# Designing a nanobody against an Nmd3 N-terminal domain-containing protein

The target is an Nmd3 N-terminal domain-containing protein from candidate division NC10.

Target sequence: MLPAKARFVRRDKALPSTSPLPDPKPSRDPAICSTCQAVWRKGNWSVDPAIRREVMRWNTPTPAICPACRSTKEGTPTGILYLMGSFLEKNRGEILNLLRNAERAAAAKNPMERIIRIEEDSRYPLVVETTSEKLARRLGRAVSKACGGTLDIRFSREDKLVRVYWRRDAAGRAA

Starting nanobody, numbered sequentially along the chain: QVQLQESGGGLVQAGGSLRLSCAASGNTFSDNMMGWYRQAPGKEREFVAAIDPFGSPLYADSVKGRFTISRDNAKNTVYLQMNSLKPEDTAVYYCASNVRHYWGQGTQVTVSS

Every structure and outcome here is a computational prediction, untested by experiment.

## Met33→Ala + Arg100→Ser

In the binder's CDR1, Met33 rests against target Tyr82, Met84 and Pro125, with a backbone hydrogen bond to Tyr165. Arg100 in CDR3 grazes target Gly75 and Thr76.

This mutant is predicted to bind more loosely, so the starting design remains the parent sequence. No reliable pose emerges. Alanine may leave a hydrophobic gap, though either change could be responsible.

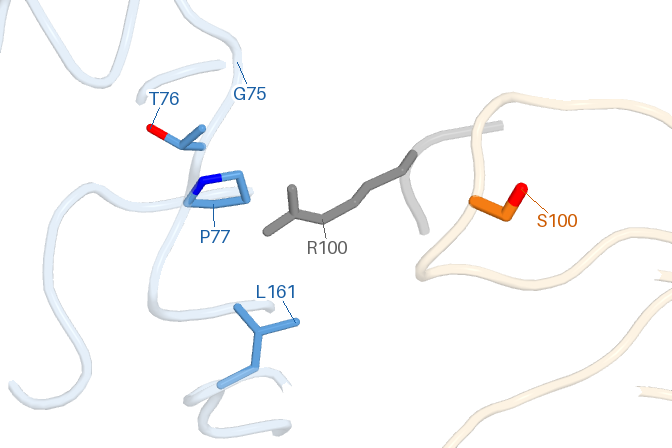
Arg100→Ser laid onto the parent pose near target Gly75 and Thr76, with the old side chain gray, the new one orange and target residues blue. Throughout, dashed lines are the polar contacts of just the one model drawn; the discussion ignores those that don't recur across predictions.

## Ser30→Lys + His101→Arg

The backbone of CDR1's Ser30 hydrogen-bonds to target Arg154, and CDR3's His101 to target Glu119.

According to the structural model, these changes increase binding, and both enter the parent sequence. The pose shifts: Lys30 only brushes target Arg154, while Arg101 meets target Pro77, hydrogen-bonds to Gly75's backbone and forms a salt bridge with Glu129. Arginine's reach and charge plausibly help.

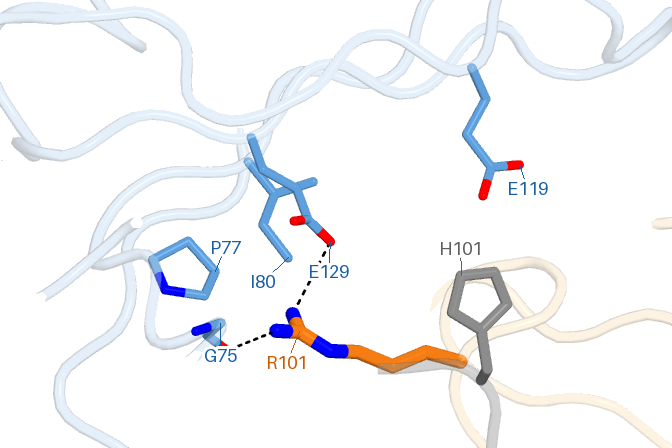
His101→Arg with target Gly75, Pro77, Glu119 and Glu129.

## Thr28→Ala + Asn32→Lys

In CDR1, Thr28 touches target Glu158, and Asn32 hydrogen-bonds to target Arg163.

Once these changes are made, the predicted interaction is undermined, and the parent sequence stays. The binder moves, and Ala28 makes no lasting contact. Lys32 pairs with target Asp159 but lies against Arg163, where like charges probably repel.

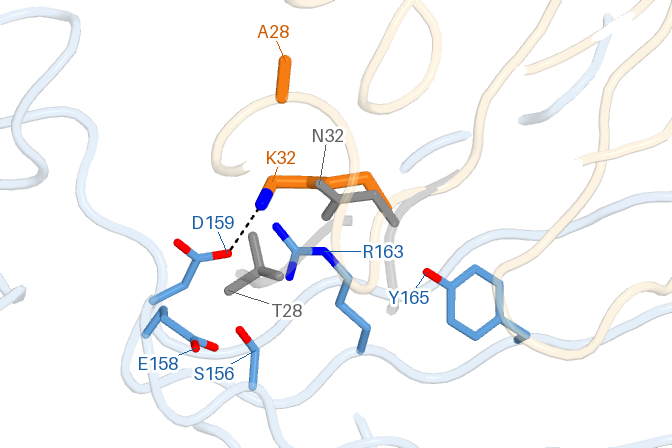
Asn32→Lys + Thr28→Ala with target Glu158, Asp159 and Arg163.

## Asp31→Gly + Asn98→Leu

CDR1's Asp31 forms a salt bridge with target Arg154 and hydrogen-bonds to Ser156 and, through its backbone, Tyr165. CDR3's Asn98 hydrogen-bonds to target Tyr82 and Arg163.

The computed verdict is strongly detrimental, and neither change is kept. The mutant cannot be placed with confidence, perhaps because neither replacement offers side-chain hydrogen bonds.

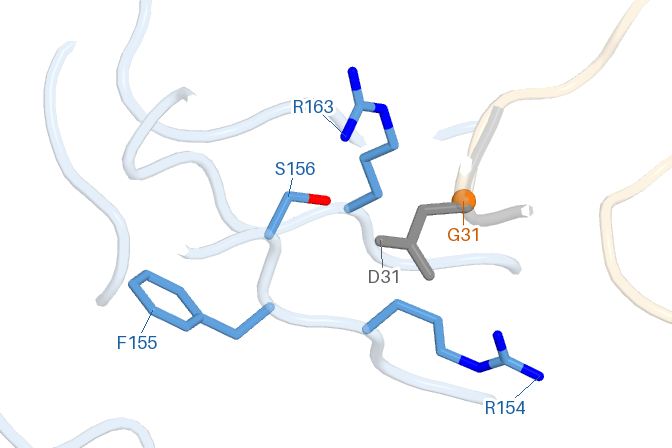
Asp31→Gly laid onto the parent pose near target Arg154 and Ser156.

## Met33→Ile + Ser56→Val + Val99→Trp

Binder Met33 contacts target Tyr82, Met84, Pro125 and Tyr165. CDR2's Ser56 touches target Arg167, and CDR3's Val99 meets target Tyr82, Pro125 and Val127.

This mutant is predicted to bind more tightly and becomes the parent sequence. In a shifted pose, Ile33 and Val56 keep the same packing partners. Trp99 spreads across target Pro77, Ile80, Tyr82, Val127 and Leu161 and hydrogen-bonds to Glu129. Its broad ring seems suited to this hydrophobic patch with a polar edge, though its contribution is not isolated.

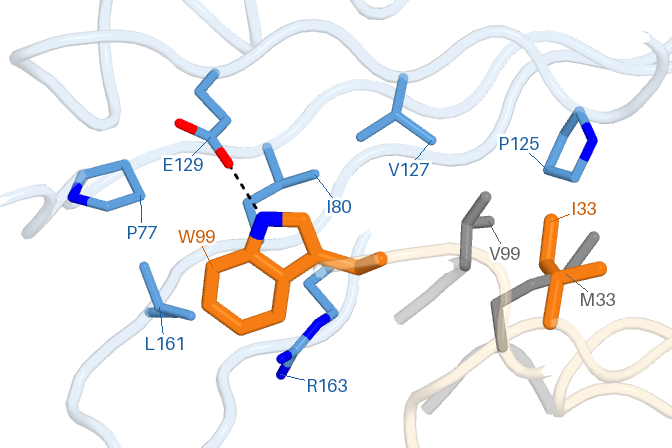
Val99→Trp + Met33→Ile with target Ile80, Pro125, Val127 and Glu129.

## Ile33→Val + Pro57→Leu

Binder Ile33 sits among target Tyr82, Met84, Pro125 and Tyr165, while CDR2's Pro57 skims target Met84.

In the model, this pair sharply decreases binding and is dropped. There is no dependable pose to explain why. Valine may underfill the site, or losing proline may loosen CDR2.

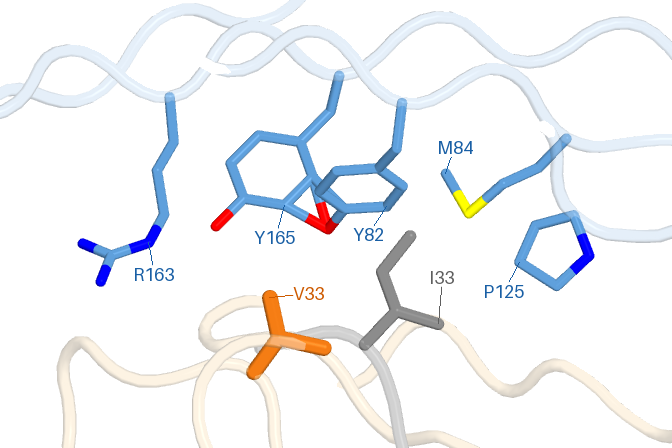
Ile33→Val with target Tyr82, Met84, Pro125 and Tyr165.

## Asp31→Tyr + Asp52→Gln + Trp99→Phe

Binder Asp31 now pairs with target Arg154 and Arg163, and CDR2's Asp52 with target Arg167. Binder Trp99 covers the patch around target Ile80.

With these changes made, the predicted interaction is badly undermined, so the parent sequence stands. Tyr31 hydrogen-bonds to target Glu158 and Gln52 touches target Met84, but the salt bridges are gone. Phe99 reaches only target Ile80 and Glu129. Lost charge pairing and reduced packing probably both matter.

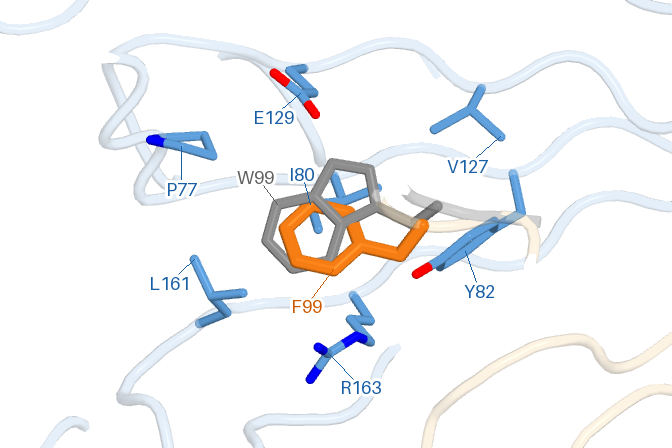
Trp99→Phe with target Ile80, Tyr82, Val127 and Glu129.

## Asn32→Glu + Asn98→Thr

Binder Asn32 now hydrogen-bonds to target Tyr82, and binder Asn98 leans on target Pro125.

The prediction comes out beneficial, and both changes join the parent sequence. Glu32 keeps the hydrogen bond, packs against target Tyr82 and takes over binder Asp31's salt bridge to target Arg163. Thr98 contacts target Tyr82, Pro125 and Val127. An acid appears to suit position 32 better than the earlier lysine, although threonine's packing may also contribute.

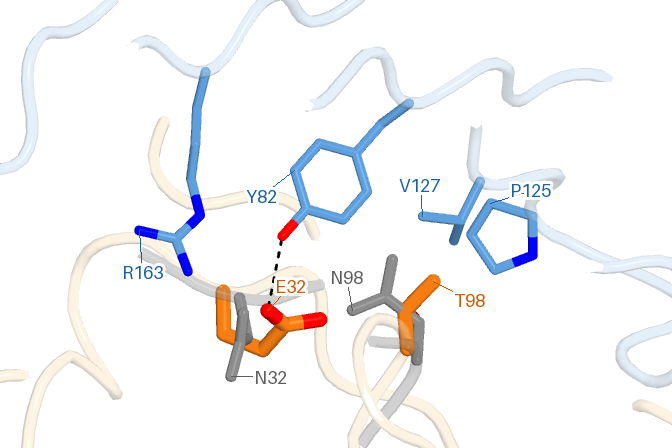
Asn98→Thr + Asn32→Glu with target Tyr82, Pro125, Val127 and Arg163.

## Ala50→Tyr + Leu58→Gln + Trp99→Lys

In CDR2, Ala50 hardly reaches target Met84, while Leu58 lies on target Met84, Gly85 and Tyr124. Binder Trp99 occupies its hydrophobic patch.

This mutant is expected to bind more loosely and is set aside. The pose changes, with Tyr50 meeting target Tyr124 and Pro125, and Gln58 retaining only Gly85. Lys99 pairs with target Asp159, close to the like-charged Arg163. Leaving the patch likely costs more than these contacts return.

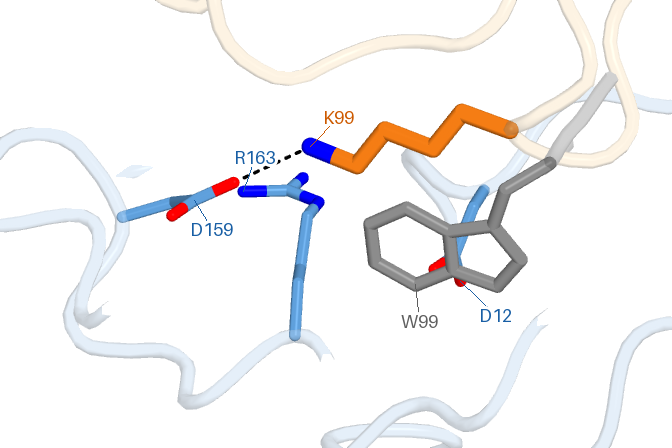
Trp99→Lys near target Asp159 and Arg163, with the parent laid onto the mutant's pose.

## Asp31→Val + Leu58→Ile

Binder Asp31's side chain bonds to target Arg154 and Ser156, and binder Leu58 contacts target Met84, Gly85 and Tyr124.

According to the model, these changes decrease binding, so neither is retained. Ile58 keeps the same partners. Val31 preserves the backbone bond to target Tyr165 but loses the salt bridge and the Ser156 hydrogen bond, making it the likelier cause.

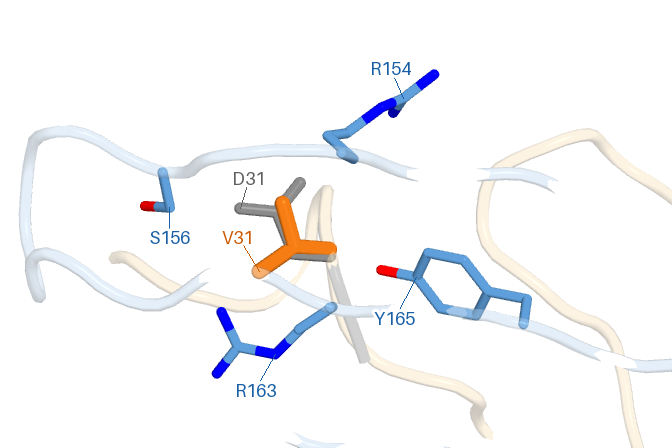
Asp31→Val with target Arg154, Ser156, Arg163 and Tyr165.

## Pro53→Gly + Arg100→Tyr

CDR2's Pro53 rests on target Tyr165, and binder Arg100 hydrogen-bonds to the backbone of target Gly75.

Once both are replaced, the modelled interaction is greatly weakened, and the parent sequence stays. Neither new residue holds a stable contact, and the shifted binder loses packing on target Tyr82 and Val127. Glycine's flexibility and the missing arginine bond may each play a part.

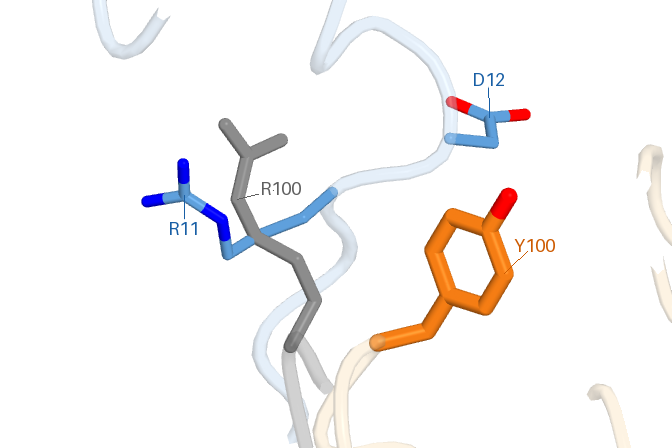
Arg100→Tyr near target Arg11 and Asp12, with the parent laid onto the mutant's pose.

## Asp31→Ser + Asp52→Asn

Binder Asp31 and Asp52 form salt bridges with target Arg154 and Arg167, respectively.

The computed verdict is severely detrimental, and the mutant is discarded. It has no trustworthy pose, but both replacements are polar and neutral, suggesting that polarity cannot substitute for charge here.

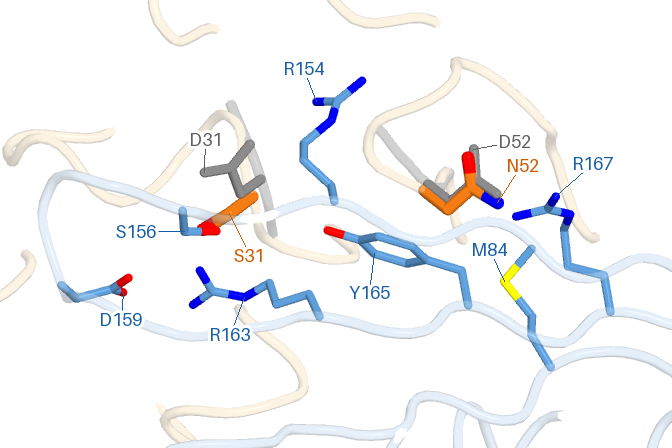
Asp31→Ser + Asp52→Asn laid onto the parent pose near target Arg154 and Arg167.

## Pro53→Gln + Pro57→Phe

Binder Pro53 sits against target Tyr165, while binder Pro57 lightly touches target Met84.

This mutant is predicted to bind far more loosely and is not carried forward. Its placement is too uncertain to read contacts. Every mutant lacking either proline fares much worse, so they may shape CDR2, though neither is changed alone.

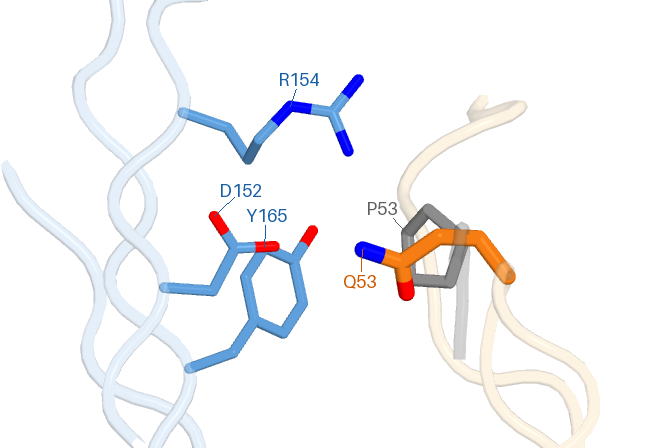
Pro53→Gln with target Asp152, Arg154 and Tyr165.

## Asp52→Leu + Arg101→Ile

Binder Asp52 touches target Met84 and pairs with Arg167. Binder Arg101 now hydrogen-bonds to target Ser122.

The model shows a large decrease in binding, leaving the parent sequence in place. Leu52 meets target Met84 and Tyr165 without a salt bridge, and Ile101 finds no steady partner. The pose shifts and CDR1 loses bonds to target Arg154 and Tyr82, suggesting that the original charges help position the binder.

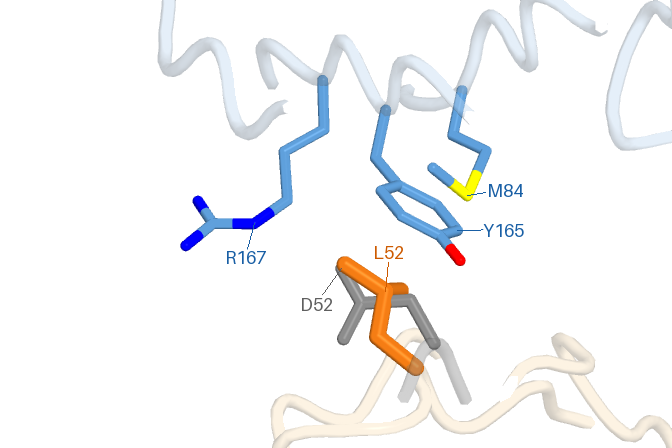
Asp52→Leu with target Met84, Tyr165 and Arg167.

## Asp31→Leu + Phe54→Asp + Trp99→Arg

Binder Asp31 pairs with target Arg154, and CDR2's Phe54 lies across target Asp152, Arg154 and Tyr165. Binder Trp99 covers the patch beside target Glu129.

With these changes in place, the predicted interaction is heavily undermined, and none is kept. Leu31 loses its salt bridge. Asp54 and Arg99 gain bridges to target Arg154 and Glu129, but approach like charges on target Asp152 and Arg163, respectively. Repulsion and lost aromatic packing probably outweigh the gains.

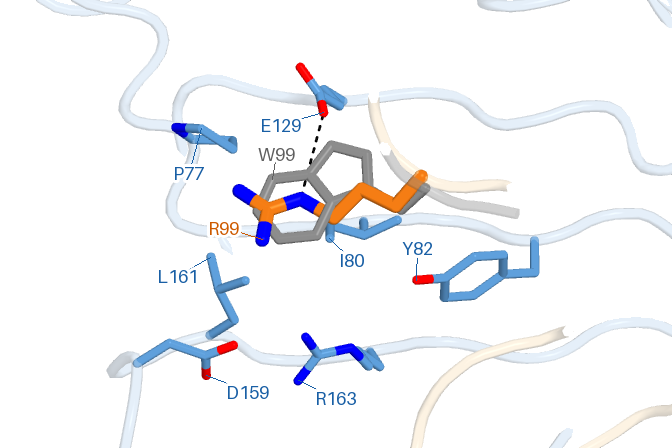
Trp99→Arg with target Ile80, Tyr82, Glu129 and Arg163.

## What this target wants from a binder

The best design carries Ser30→Lys + Asn32→Glu + Met33→Ile + Ser56→Val + Asn98→Thr + Val99→Trp + His101→Arg. It is predicted to bind far better than the start, with a confidently modelled interface.

Final sequence: QVQLQESGGGLVQAGGSLRLSCAASGNTFKDEIMGWYRQAPGKEREFVAAIDPFGVPLYADSVKGRFTISRDNAKNTVYLQMNSLKPEDTAVYYCASTWRRYWGQGTQVTVSS

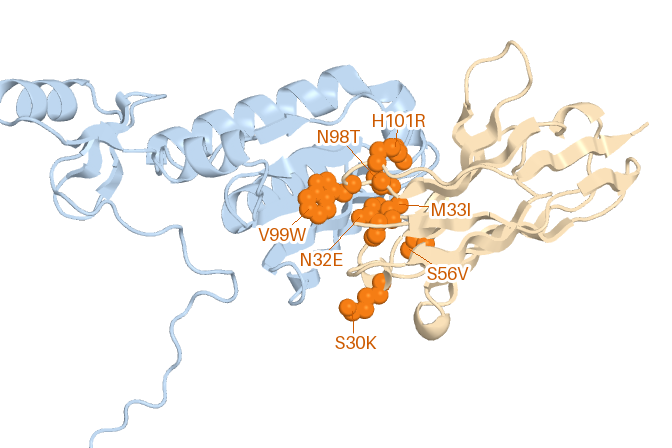
The final complex, with the target pale blue, the binder pale orange and side chains that differ from the start as orange spheres.

The predictions favor acids at binder positions 31, 32 and 52, facing target Arg154, Arg163 and Arg167. They also favor broad hydrophobic coverage: binder Trp99 on the patch around target Ile80 and Val127, Ile33 and Thr98 against target Tyr82 and Pro125, and Phe54 on target Tyr165.

Around that core, the favored binder keeps prolines at 53 and 57, nonpolar residues at 56 and 58 beside target Met84, and basic residues at 30, 100 and 101 for polar contacts. Because changes always come in groups, these individual roles remain inferences.

The predictions argue against neutralizing the binder's acids, shrinking residues 33 or 99, replacing the CDR2 prolines, or adding a salt bridge that puts the new charge beside a like one.